Student: A phenylalanine on one of the target's helices lies against a cluster of nonpolar binder side chains. The target is a carboxymuconolactone decarboxylase family protein from Methanomicrobiaceae: MNPETQKTIDDFLDNKEDVCDGIMDDFKETLGLVPFILPILRERPDSFVFNGLGDLYTFNPESMDRKTAELLAVSAAAAIGADACLKVHIGAALKEGATREQIRDTISIAGLIGKTGILGASFRVMNKAIPDDE

The starting minibinder has 77 residues: GRYDGLTPAQRVDFEARFRKLMAQGFDEQQQFQAYVAQIRAQGQPVTDEAIMDFVRRNEQFLKEFAQFYKDRKKARQ

The predicted pose of the binder on its target:
């Protein structure tokens, strides 16, 4: 192994707990709490560093405000039925000033998309299995 | 909070560094996920050695992130 590369790995290993602590603090600031999965993911600090920083960026986009980002997270969690994520992001959306009506409508939009997704996929199969003229 | 105990000038500086490093981290996360996906597509487990190989390839990025959190921790003391 290249000695310069080995030194970098050693420096990373010596500081990765401080980096992980910083990432946990930044998640708490962004979401208002530390989601329960983060301590578990941190048991692999090498992969946690890469994934944690990317996730923080995703929740703090430059192109939209935090309320909009959290309402999008609410919609995504609702659409996939992720109840724990939904609870976290409803709380984060409220922290950012979202109203009950905005959260209700966000969930309703997710439900609409879920319904049309099911119908579209199902009718495509039906049409191939049961042709109009046959 | 992540900037508790900092002066306004320090907060502005660390916020700018944080946003730059988050954007770099997003790019590195995409590369990491592609690397993991390639290993899994070959039917292989993601081992500690594979993770460390990715770490070695991205050493400059990791140095900058480690230094940021170290600097912020020191500044908050």
């Amino acid at each position: 192994m290249n000695p310069e590369t080995q030194k970098t790995i050693d420096d990373f290993l010596d500081n990765k707990e401080d980096v992980c602590d910083g990432i946990m603090d930044d998640f708490k600031e962004t979401l208002g709490l530390v989601p329960f999965i983060l301590p578990i993911l941190r048991e692999r600090p090498d992969s946690f560093v890469f994934n944690g920083l990317g996730d923080l960026y995703t929740f703090n986009p430059e192109s939209m405000d935090r309320k909009t980002a959290e309402l999008l997270a609410v919609s995504a969690a609702a659409a996939i039925g992720a109840d724990a994520c939904l609870k976290v992001h409803i709380g984060a959306a409220l922290k950012e000033g979202a109203t009950r009506e905005q959260i209700r409508d966000t969930i309703s939009i997710a439900g609409l998309i879920g319904k049309t997704g099911i119908l579209g996929a199902s009718f495509r199969v039906m049409n191939k299995a049961i042709p109009d003229d046959e | 909070g992540r900037y508790d105990g900092l002066t306004p000038a320090q907060r502005v500086d660390f916020e700018a560094r944080f946003r730059k490093l988050m954007a770099q981290g997003f790019d590195e996360q995409q590369q990491f996920q592609a690397y993991v996906a390639q290993i899994r597509a070959q039917g292989q487990p993601v081992t500690d050695e594979a993770i460390m190989d990715f770490v070695r390839r991205n050493e400059q990025f990791l140095k900058e992130f480690a230094q940021f959190y170290k600097d912020r921790k020191k500044a908050r003391q």

Tutor: That is the target's F50, which meets the binder's second helix. All structures and binding effects here are inferred by computation, not observed.

Student: Each step edits the reference, the best binder so far. Could M22R/F32I weaken the interaction?

Tutor: Yes, it is predicted to weaken it greatly. In the binder's first helix, M22 rests against target L56 and Y57, while F32 grazes target S47 and N51. The variant has no reliable pose. A charge may suit that nonpolar patch poorly, but either edit could contribute.

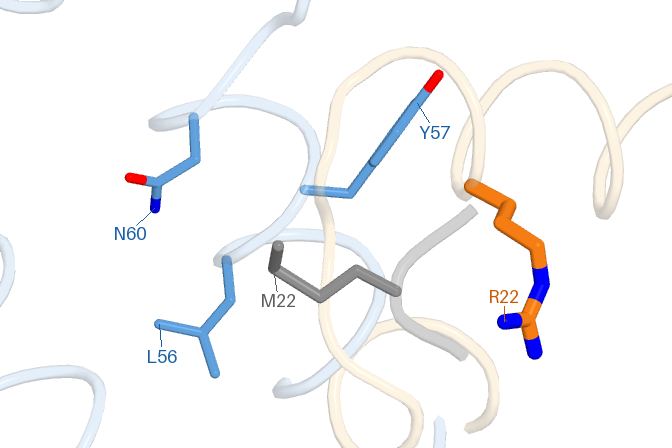
M22R, overlaid on the reference pose, near target L56, Y57 and N60, with the old side chain gray, the new one orange and target residues blue. The close-ups each come from a single predicted structure, whose polar contacts are dashed; the text counts only contacts that most of the models share.

Student: Should F32I/L62M be considered a gain-of-binding variant?

Tutor: No, it is expected to lose binding. L62, in the second helix, sits against target F12 and F50. Flexible methionine might fit there less well, but the new contacts are uncertain and F32I is also present.

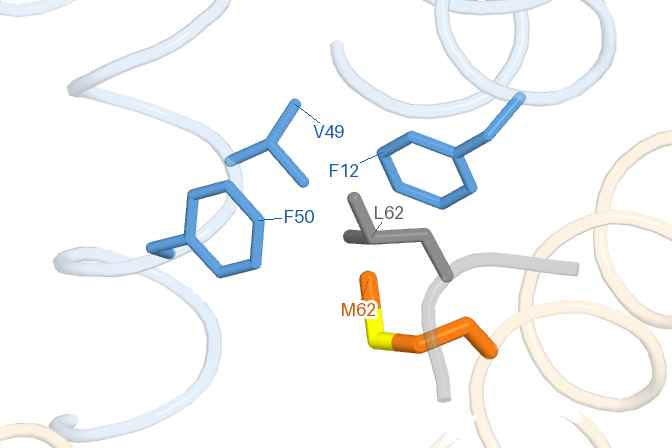
L62M beside target F12, V49 and F50.

Student: What would you expect R2K/L62A to do to binding?

Tutor: Probably weaken it, by the prediction. The binder's loop residue R2 forms a salt bridge with target D26. Lysine keeps the charge, whereas alanine removes most of L62's packing surface. That suggests L62A, though no dependable pose confirms it.

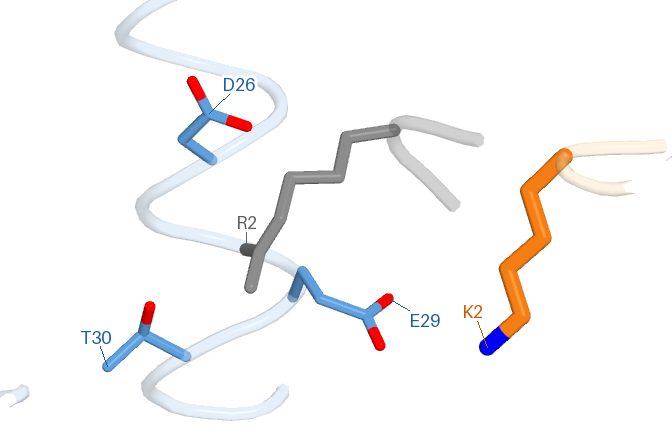
R2K, overlaid on the reference pose, near target D26, E29 and T30.

Student: Is binding preserved in R2N/F18N?

Tutor: Yes, predicted binding is essentially preserved. Binder R2 and first-helix F18 both touch target D26, and both asparagines hydrogen-bond to it, perhaps offsetting the lost salt bridge. The reference stays.

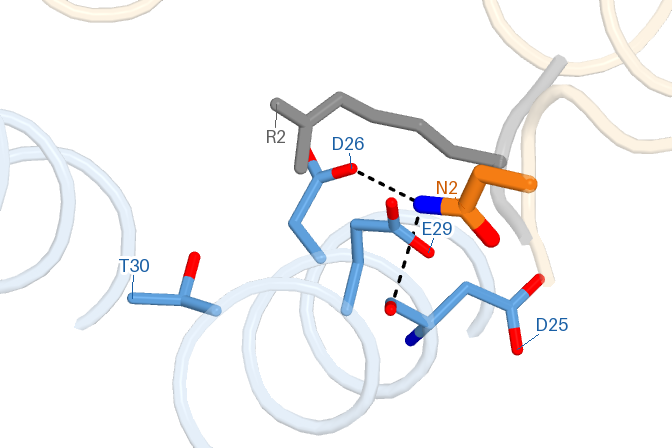
R2N beside target D25, D26, E29 and T30.

Student: What does D48R/R76P do to the strength of the complex?

Tutor: It weakens the modelled complex. In the second helix, D48 pairs with target R44, and R76 with target D25. The variant cannot be placed confidently, but reversing one charge and removing the other plausibly costs both bridges. Proline may also disturb the helix.

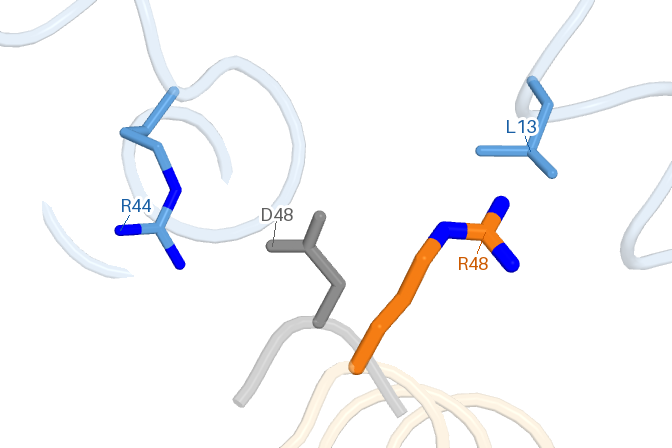
D48R with target L13 and R44.

Student: Could R2E/A66L weaken the interaction?

Tutor: Unlikely; predicted binding stays similar. Glutamate gives up the bridge to target D26 and approaches the like-charged target D25. In the second helix, A66 hardly reaches the target, while leucine meets its D11 and F12. A loss and a gain may cancel. Neither edit is kept here.

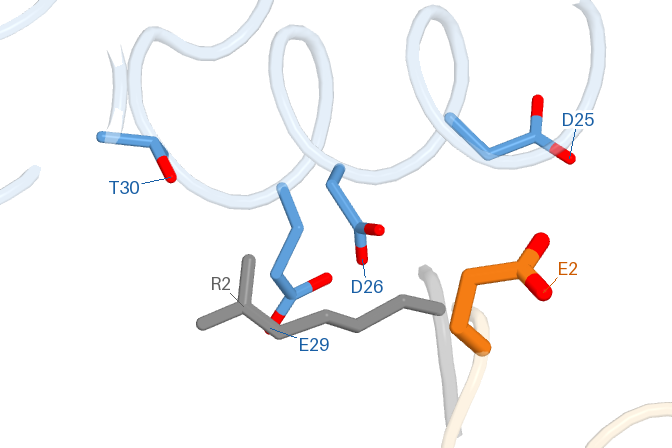
R2E near target D25, D26, E29 and T30.

Student: Is L62Y a gain-of-binding variant?

Tutor: No, it loses predicted binding. The space leucine occupies by target F12 and F50 may not accept a larger ring with a hydroxyl, although there is no trustworthy pose to show this.

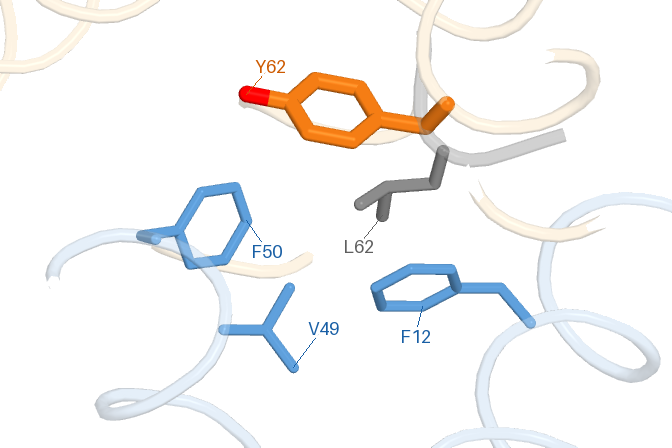
L62Y beside target F12, V49 and F50.

Student: What would you expect from E28L/I51Y?

Tutor: Much stronger predicted binding, making this the new reference. First-helix E28 only brushes target F50, whereas leucine packs against it, a natural match for an aromatic ring. Second-helix Y51 keeps isoleucine's contact with target D46, and binder R2 gains a hydrogen bond to target T30. The two edits' shares cannot be separated.

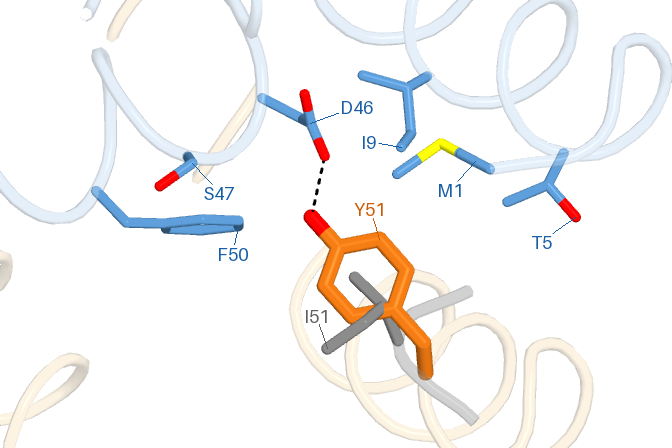
I51Y, with the old binder overlaid on the new pose, near target I9, D46, S47 and F50.

Student: Is binding preserved in F26S/E59V?

Tutor: No, computed binding falls sharply. First-helix F26 leans on target Y57, and serine makes no lasting contact. Second-helix V59 meets target T8 and F12, where glutamate only skims F12. Lost aromatic packing is a plausible cause, though binder R2 also loses its bonds to target D26 and T30.

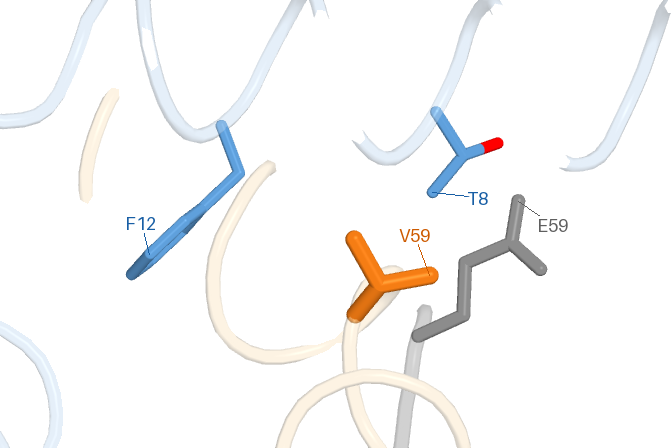
E59V beside target T8 and F12.

Student: What does M22A do to the complex?

Tutor: It greatly weakens it in the prediction. Methionine spans target L56 and Y57, but alanine reaches only Y57, and binder R2 and R19 lose hydrogen bonds. The patch seems to need methionine's reach.

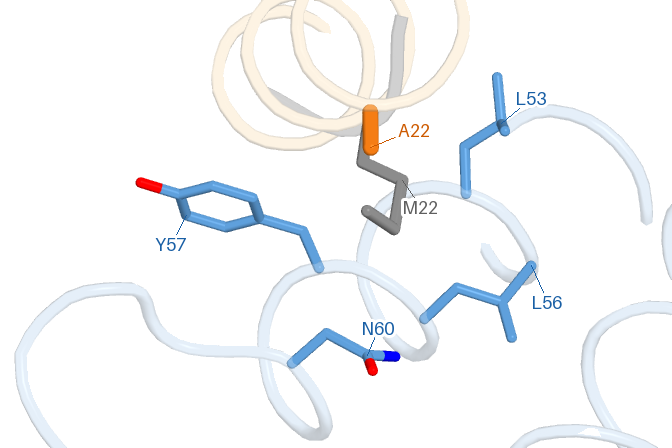
M22A with target L53, L56, Y57 and N60.

Student: Could E59A/A66L weaken the interaction?

Tutor: Unlikely; it is predicted to strengthen it, and both edits join the reference. Binder position 59 makes little contact before or after, while L66 reaches target D11 and F12, which alanine does not. Added packing may help, as may removing a charge near an acidic target. Neither edit appears alone.

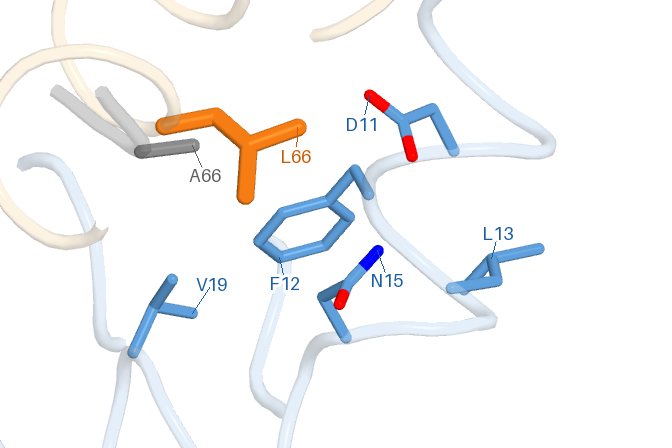
A66L among target D11, F12, N15 and V19.

Student: Should F65V be considered a gain-of-binding variant?

Tutor: Yes, it gains modelled binding and becomes the reference. Second-helix F65 touches target V19, I23, V49 and L53; valine keeps only the last two. Meanwhile binder Y51 gains hydrogen bonds to target D46 and the S47 backbone. The smaller side chain may let the helix settle better.

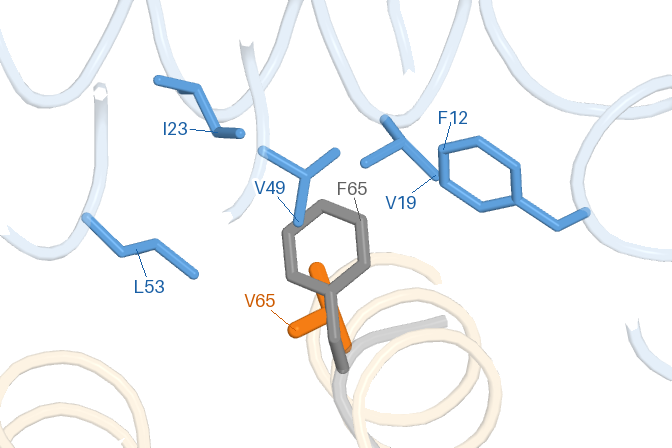
F65V among target V19, I23, V49 and L53.

Student: What would you expect F32M to do, if anything?

Tutor: Probably nothing; predicted binding is similar, so the reference stays. Methionine keeps phenylalanine's contact with target F50 and adds target S47, while binder Q29 loses a hydrogen bond to the backbone of target N51. It looks like an even trade.

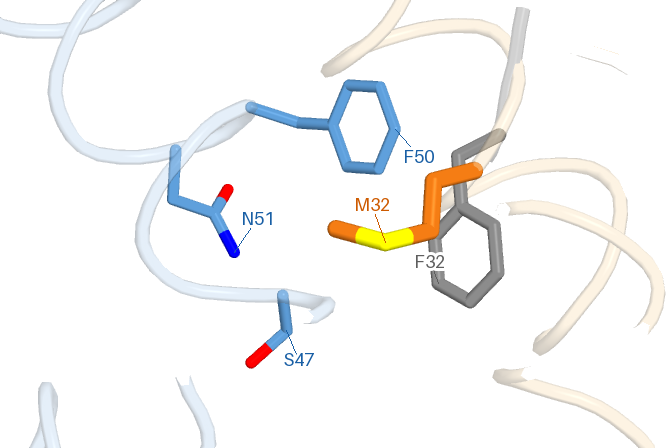
F32M beside target S47, F50 and N51.

Student: Is binding preserved with M22F?

Tutor: No, it is predicted to be greatly reduced. The ring retains target L56 and Y57 and adds L53 and N60, but binder R2 loses hydrogen bonds and binder Q29 leaves target F50. Rigid bulk may shift the rest of the interface.

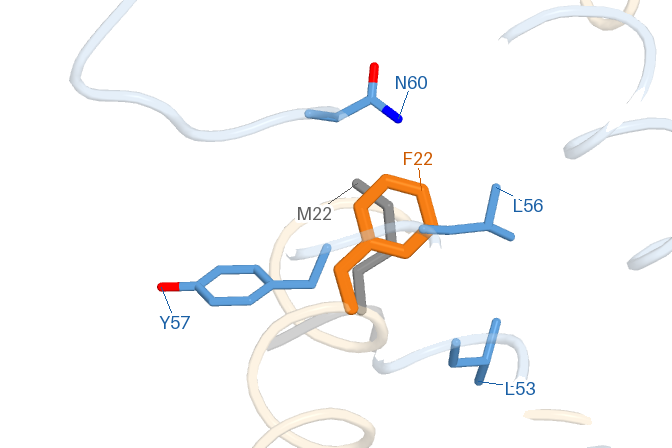
M22F with target L53, L56, Y57 and N60.

Student: What does M22F/G25E do to the complex?

Tutor: It greatly weakens the computed complex. F22 again adds target L53. First-helix G25 scarcely meets the target, whereas glutamate contacts its F50 and L53 and hydrogen-bonds to its G54 backbone. Binder A23 loses target Y57. M22F fares badly alone, so G25E's own effect is unclear, but it brings no rescue.

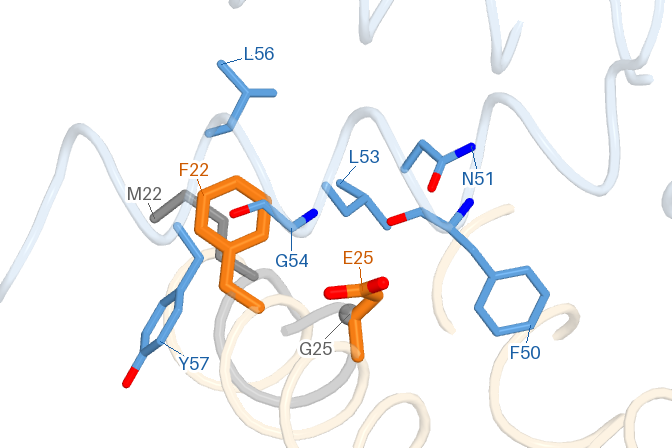
M22F/G25E near target F50, L53, G54, L56 and Y57.

Student: Could R56S weaken the interaction?

Tutor: Unlikely; expected binding stays similar, and the edit is not kept. Second-helix R56 lies against target M1, which serine only grazes, suggesting that this contact matters little.

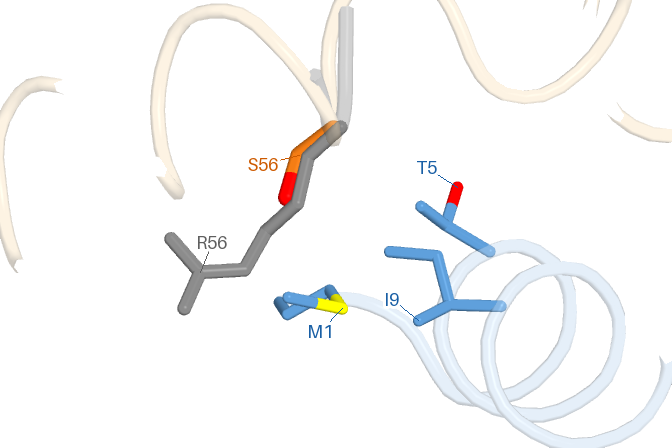
R56S near target M1, T5 and I9.

Student: Which design is best overall?

Tutor: The one carrying E28L/I51Y/E59A/F65V/A66L, predicted to bind far better than the start: GRYDGLTPAQRVDFEARFRKLMAQGFDLQQQFQAYVAQIRAQGQPVTDEAYMDFVRRNAQFLKEVLQFYKDRKKARQ

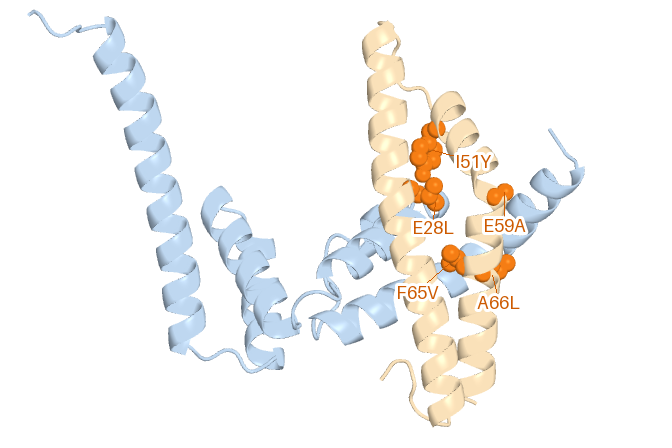
The final complex, with the target pale blue, the binder pale orange and side chains that differ from the start as orange spheres.

Student: What does this target want from a binder?

Tutor: The predictions favor nonpolar cover for target F50, from binder L28, F32, F54 and F61, with Y51 bonding to target D46 and S47. They favor flexible M22 against target L56 and Y57, with aromatic F26 alongside. Along the second helix, they prefer leucine at 62, compact valine at 65, and small A59 together with L66. Binder R2, Y69 and R72 supply polar partners for target D26, although position 2 tolerates change in some pairs, as 32 and 56 do singly.

They disfavor alanine or phenylalanine at binder position 22 and tyrosine at 62. Less certainly, since these edits come paired, they disfavor R22, S26, and giving up the D48 and R76 side chains together. Fit appears to matter more than added contact.